# Tuning a minibinder against an Oleomonas cavernae endonuclease domain

A tryptophan on a beta strand is the landmark of this binding site, with small helical side chains and several charged residues nearby. It belongs to our target, an endonuclease domain-containing protein from Oleomonas cavernae.

Target sequence: MTVSPQTLVARRLRRDATEAEKRLWRALLEANLIWKFRRQHPIGPYFVDFACPKRRLVIELDGGQHALSVAADASRTAVIARHGYRVIRFWNNEVMTNLTGVIEEIRRHLEAA

Starting binder, 70 residues: MELADLSVEQYLRLLRKAVRKMKRKGYTPANDPHRLYGNAWIEGDTITFRLFVKDKNGEYRYVYIPVKIN

A model of the two together, with the target as the first chain:
């Protein structure tokens, strides 16, 4: 089987993004949070990376290559907000390098009235 | 006023001010904040940005930088 160079790059980028998602998911489970998160949760026309429906909080992870425009992110956030959810975003490298801080920031948003 | 009430241009202008303030405080950006939307909130005439930074000791942290909207 022959794999193109573009395919190899795409596989690595997906692998790196998947690792950040797995790491955050594991940390959310281990953080003993009162509120449960769901992965790949549908909201309107989107599947969001993580959602806590009880607290109406969405967490989105963005890789450097996937953060294509602020306007697209703003539009996505506005649609999600019309469904009652707040969106917070983290770079994949934030999760990989500052997981404790990411979890504490998520906890702060969950506990804010 | 809500964050969504700002145009992208207004948002980016205010974000640039927040980044300058953060750098004057001695922090270094740990990612490119101009490419990640929505880690900000408005209270009155002030928008506060959460920025992911590295301090002078090399430690990653969040800083919260307020900027006047007008």
């Amino acid at each position: 089987m022959t794999v193109s160079p573009q395919t190899l790059v795409a596989r690595r980028l997906r692998r790196d993004a998947t690792e950040a998602e797995k790491r955050l998911w594991r940390a959310l489970l281990e953080a003993n949070l009162i509120w449960k998160f769901r992965r790949q949760h549908p909201i309107g026309p989107y599947f969001v990376d993580f959602a806590c429906p009880k607290r109406r909080l969405v967490i989105e992870l963005d890789g450097g290559q996937h953060a294509l425009s602020v306007a697209a992110d703003a539009s996505r956030t506005a649609v999600i907000a019309r469904h009652g959810y707040r969106v917070i975003r983290f770079w994949n490298n934030e999760v990989m390098t500052n997981l404790t801080g990411v979890i504490e920031e998520i906890r702060r948003h969950l506990e804010a009235a | 006023m809500e964050l969504a009430d700002l145009s992208v241009e207004q948002y980016l202008r205010l974000l640039r001010k927040a980044v300058r303030k953060m750098k004057r405080k001695g922090y270094t950006p740990a990612n490119d904040p101009h490419r990640l939307y929505g880690n900000a909130w408005i209270e009155g005439d002030t928008i506060t940005f959460r920025l992911f930074v590295k301090d002078k000791n090399g430690e990653y942290r969040y800083v919260y930088i307020p900027v006047k909207i007008n």

Nothing here is measured: all structures and outcomes are computed predictions. Each mutant is built from the best binder so far, the incumbent, and its mutations carry forward only if it outranks that design.

## 1. N to E at position 39, Y to R at position 64

The binder's loop residue N39 hydrogen-bonds to the backbone of target R89, while Y64, on the binder's third strand, hydrogen-bonds to target E105. In the prediction, the double change seems to hurt badly.

No reliable binding pose emerges. Glutamate cannot donate a hydrogen bond as asparagine does, which may matter, but either mutation could be responsible.

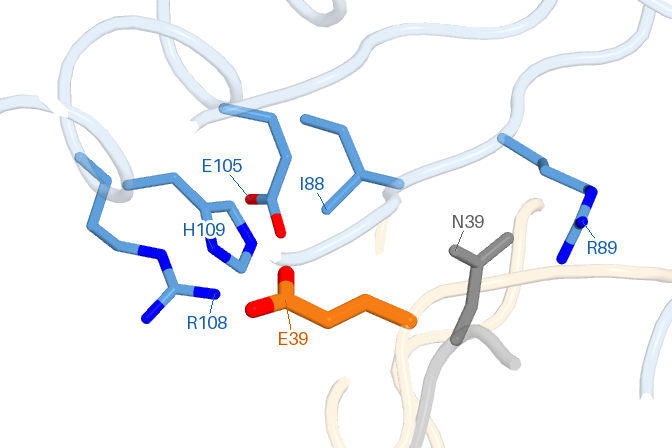
N to E at position 39, overlaid on the incumbent's pose, with the old side chain gray, the new one orange and target I88, R89, E105, R108 and H109 blue. Only one of the repeated predictions is pictured each time, with dashes for its possible hydrogen bonds; only those that persist from model to model count as bonds in the text.

## 2. Y to H at position 37

From a binder loop, Y37 rests against target V70, D73, A74 and T77, and its backbone hydrogen-bonds to target R89. When it comes to histidine here, predicted binding gets worse.

The binder's placement becomes uncertain. A smaller, more polar ring probably covers this helical patch less well.

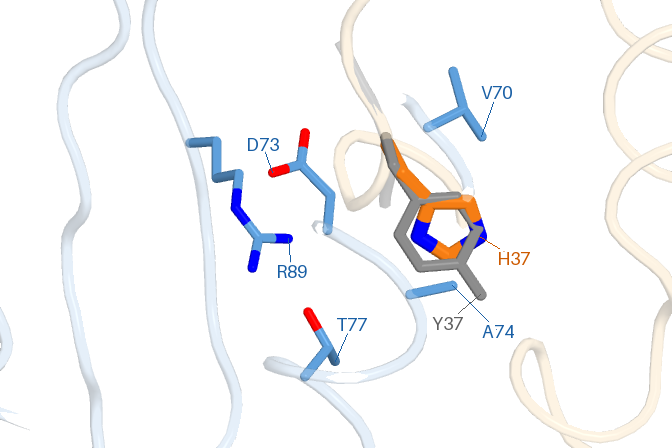
Y to H at position 37, beside target V70, D73, A74, T77 and R89.

## 3. Y to L at position 37

The same tyrosine, lying against the target helix, now becomes leucine. In the model, this appears to compromise binding.

Again the complex is poorly defined. With both histidine and leucine falling short, the patch seems to prefer a large aromatic side chain over one that is merely aromatic or merely hydrophobic.

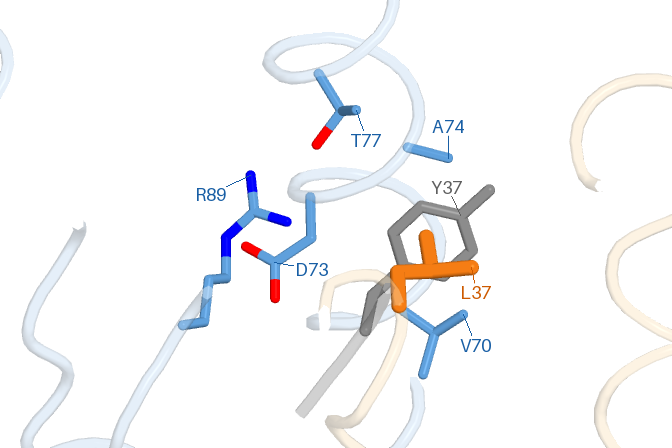
Y to L at position 37, beside target V70, D73, A74, T77 and R89.

## 4. N to M at position 39, R to L at position 50

Binder N39 and R50 both hydrogen-bond to the backbone of target R89. R50, on the second strand, also lies against target F90 and forms a salt bridge with E105. Computationally, this mutant binds far less favorably than the incumbent.

It has no dependable pose. Neither new side chain can supply those polar bonds, a plausible cause, though their separate costs are unknown.

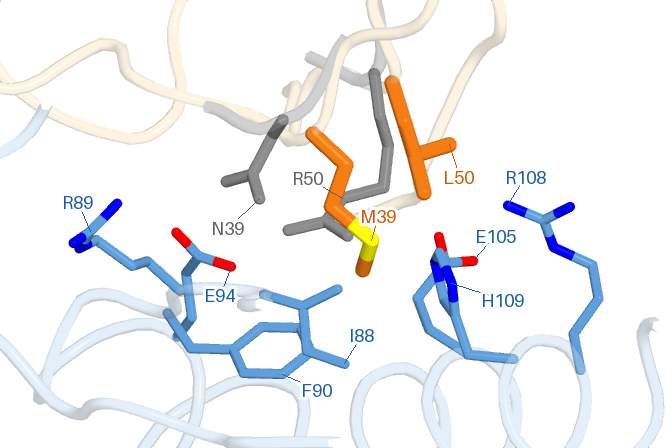
R to L at position 50 and N to M at position 39, overlaid on the incumbent's pose near target R89, F90, E94 and E105.

## 5. Y to M at position 11, N to I at position 31

Y11, in the binder's first helix, touches target V70. The binder's loop residue N31 sits against target W91 and hydrogen-bonds to E94. With these mutations, predicted affinity falls sharply.

The model cannot place the binder with confidence. Losing the aromatic ring, the polar amide or both could explain the drop.

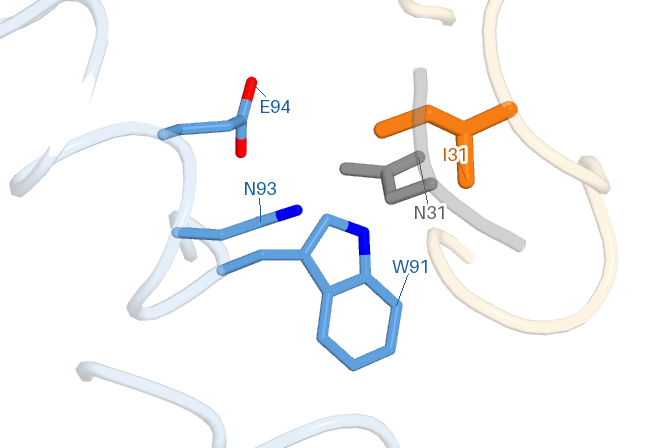
N to I at position 31, near target W91, N93 and E94.

## 6. R to I at position 35, Y to W at position 60

The binder's loop residue R35 leans on target W91, and its third-strand Y60 meets target T97 and N98. The change seems to do little to predicted binding, so the incumbent stays.

I35 still meets W91, while W60 keeps only T97. Elsewhere, binder L12 gains contact with target V70, and binder N31 shifts its hydrogen bond from E94 to N93. Position 35 may need nonpolar surface more than charge, although opposing effects could cancel.

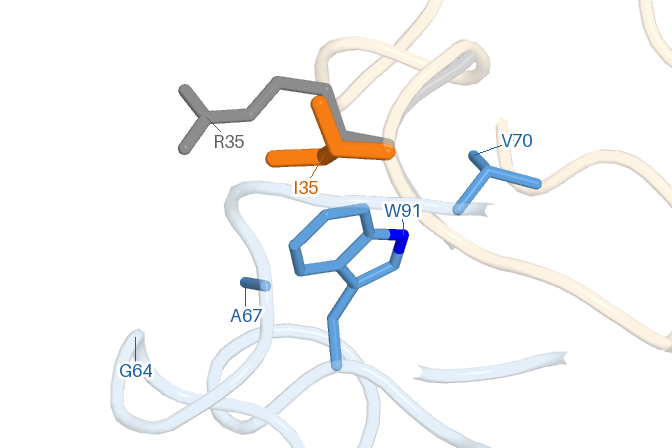
R to I at position 35, with target G64, A67, V70 and W91.

## 7. N to W at position 31, Y to H at position 37

Binder N31 contacts target W91 and E94, and binder Y37 covers the helical patch around target A74. When it comes to this pair, modelled binding gets worse.

No trustworthy pose results. H37 is already unfavorable alone, so we learn only that W31 does not rescue it.

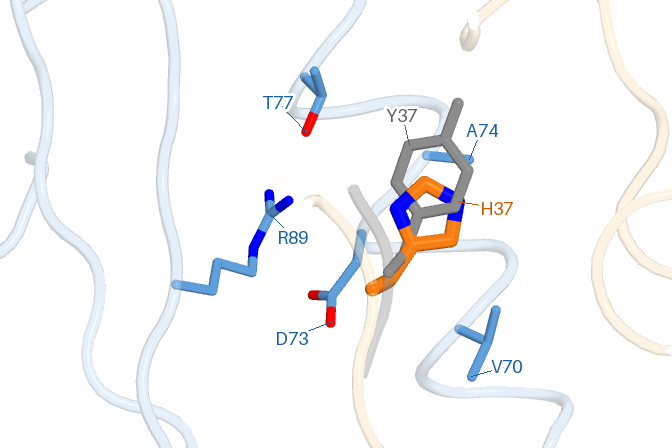
Y to H at position 37, facing target V70, D73, A74, T77 and R89.

## 8. W to E at position 41

W41, on the binder's first strand, only grazes target R108. According to the prediction, glutamate appears to boost binding, and this mutant becomes the incumbent.

E41 forms a salt bridge with R108, and binder Y62 gains packing against target E94 and V102. The likely benefit is complementary charge where a bulky ring offered little contact.

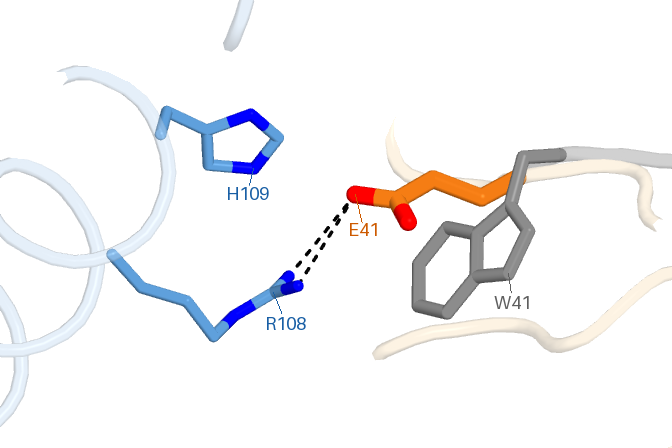
W to E at position 41, near target R108 and H109.

## 9. A to I at position 4

A4, in a loop near the binder's N terminus, has no consistent target contact. Computationally, the mutant binds more favorably than the incumbent and replaces it, so I4 joins E41.

I4 brushes target T77, A78 and A81. A longer hydrophobic side chain may extend coverage of that helix, though such light contacts explain the gain only weakly.

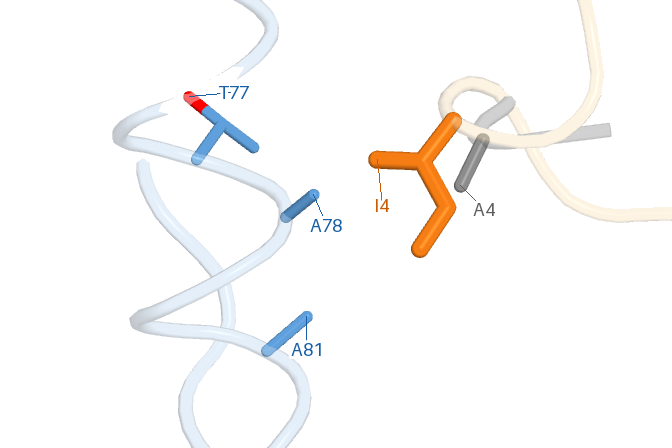
A to I at position 4, near target T77, A78 and A81.

## 10. R to K at position 35, E to R at position 41

Binder R35 rests on target W91, and binder E41 pairs with target R108. With both mutations, expected affinity falls steeply.

The pose becomes unreliable. Placing a positive charge opposite R108 is the likelier culprit, but this mutant alone cannot separate the mutations.

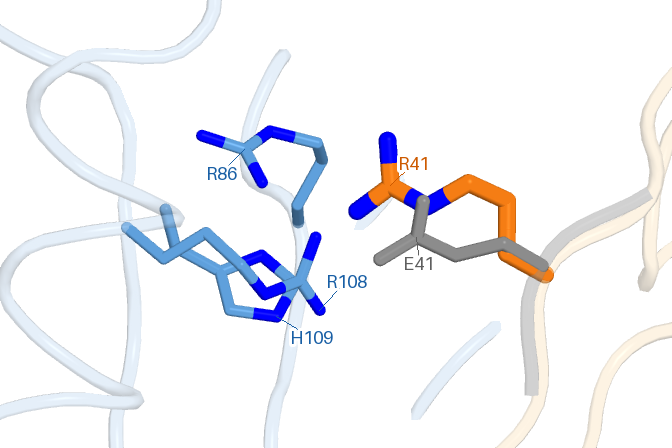
E to R at position 41, overlaid on the incumbent's pose near target R86, R108 and H109.

## 11. R to N at position 50, Y to S at position 64

In the incumbent, R50 forms salt bridges with target E94 and E105 while contacting F90 and the R89 backbone. Binder Y64 also bonds to E105. The change seems to hurt predicted binding severely.

No convincing complex forms in the model. Both replacements are polar but short and uncharged, so they probably cannot sustain this network.

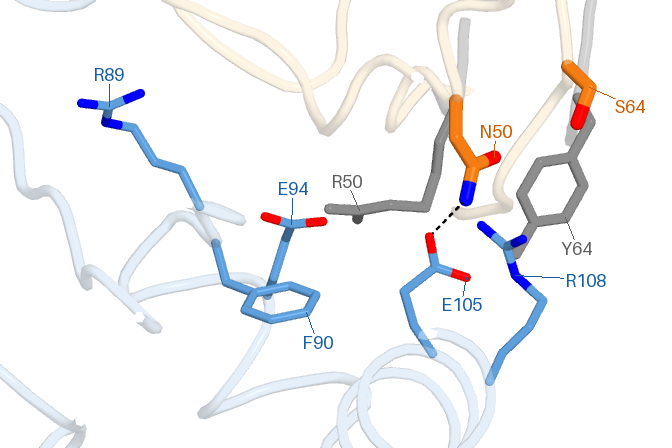
R to N at position 50 and Y to S at position 64, with target R89, F90, E94, E105 and R108.

## 12. N to S at position 31, F to W at position 52

Binder N31 engages target W91 and E94, while F52, on the second strand, lies against target E94 and N98. When it comes to these mutations, computed binding gets worse.

S31 touches and hydrogen-bonds to W91, and W52 retains phenylalanine's partners. Binder I4 gains packing on target T77, but binder L12, Y60 and Y62 lose target V70, T97 and F90, respectively. Reasonable local contacts may thus come at the expense of the wider fit.

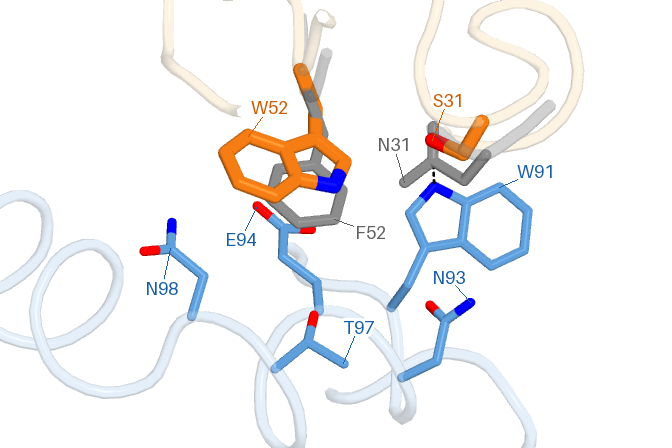
F to W at position 52 and N to S at position 31, with target W91, N93, E94, T97 and N98.

## 13. R to F at position 50

This time R50, the partner of target R89, F90, E94 and E105, changes alone. In the model, phenylalanine appears to compromise binding greatly.

F50 settles against target I88 and H109 instead. Binder I4 gains packing on T77 and A81, and E41 pairs with target R86, but binder Y11 and L12 leave V70, and N31 loses its bond to E94. This rearrangement suggests that arginine's reach and charge hold the interface in register, consistent with mutants 4 and 11.

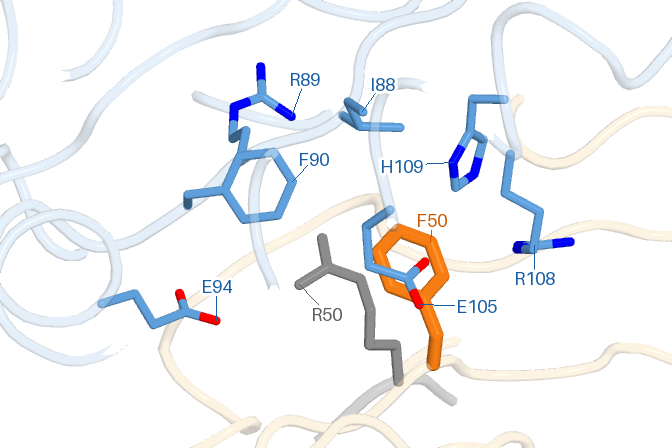
R to F at position 50, among target I88, R89, F90, E94, E105 and H109.

## 14. R to K at position 35

Binder R35, lying against target W91, becomes lysine. Computationally, the mutant binds comparably to the incumbent and is not kept.

K35 preserves the W91 contact, presumably through its similar aliphatic stem. This points to R41 as the main liability in mutant 10.

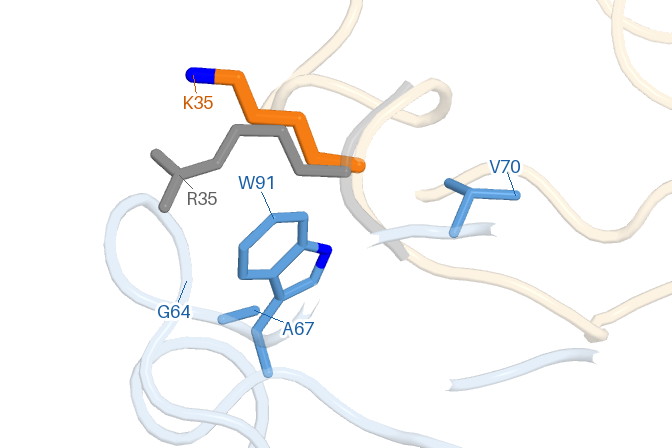
R to K at position 35, with target G64, A67, V70 and W91.

## 15. H to M at position 34

The binder's loop residue H34 makes only glancing contact with target V70. With methionine, predicted affinity stays about where it was, and the incumbent remains.

M34 is just as peripheral, which probably explains the indifference.

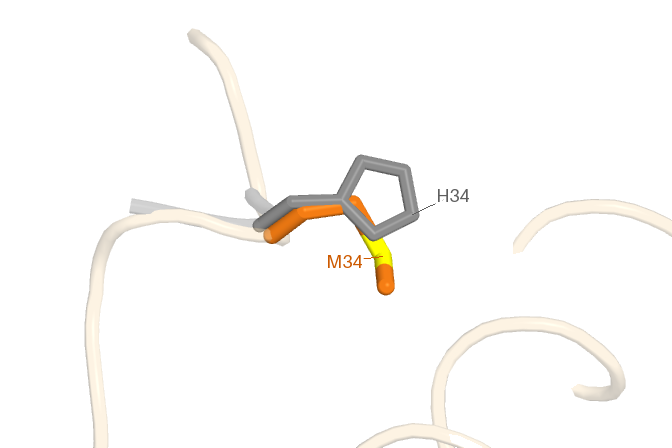
H to M at position 34, with no target residue near enough to draw.

## 16. A to V at position 30, R to K at position 35

The binder's loop residue A30 makes a backbone hydrogen bond to target N93, and R35 rests on target W91. The change seems to help predicted binding, and both mutations are kept.

V30 only skims N93, and K35 stays on W91. Binder N31 loses its bond to target E94, and Y62 its contact with target F90. Since K35 alone is neutral, V30 or the combination presumably supplies the gain, but the contacts do not explain it.

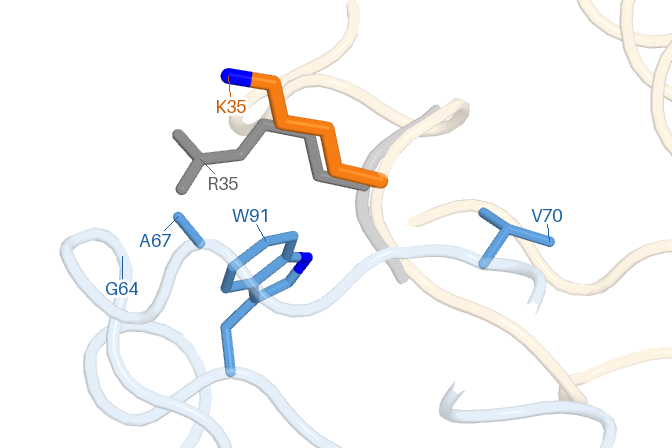
R to K at position 35, near target G64, A67, V70 and W91.

## What this target wants

Mutant 16 is the best design overall, with a confidently modelled interface and far better predicted binding than the start. It carries A to I at position 4, A to V at position 30, R to K at position 35 and W to E at position 41.

Final sequence: MELIDLSVEQYLRLLRKAVRKMKRKGYTPVNDPHKLYGNAEIEGDTITFRLFVKDKNGEYRYVYIPVKIN

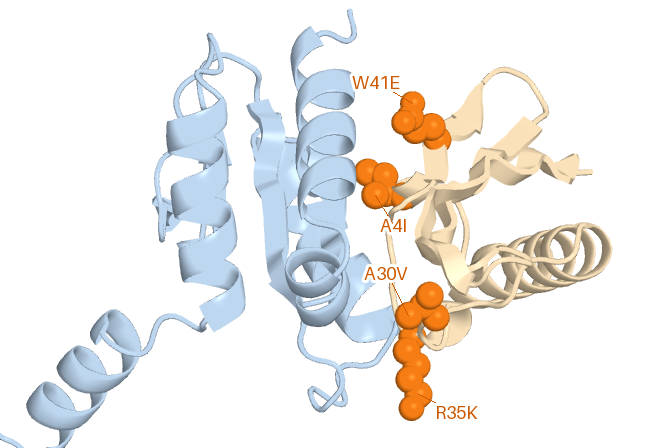
The final complex, with the target pale blue, the binder pale orange and side chains that differ from the start as orange spheres.

The predictions favor arginine at binder position 50, reaching the target's R89 backbone, E94 and E105, and tyrosine at 37, covering the helix from V70 to T77. They also favor an acidic residue at 41 opposite target R108, a larger hydrophobic residue at 4 beside target A78 and, less explicably, valine at 30 alongside K35.

Binder N31, N39, Y11, F52 and Y64 look worth retaining, although each is changed only in pairs. Binder V8, L36 and Y62 also line the interface but remain untested. Position 35 seems to accept varied side chains that can lie against target W91, and position 34 tolerates methionine.

The predictions disfavor uncharged replacements for R50, smaller side chains at 37 and positive charge at 41.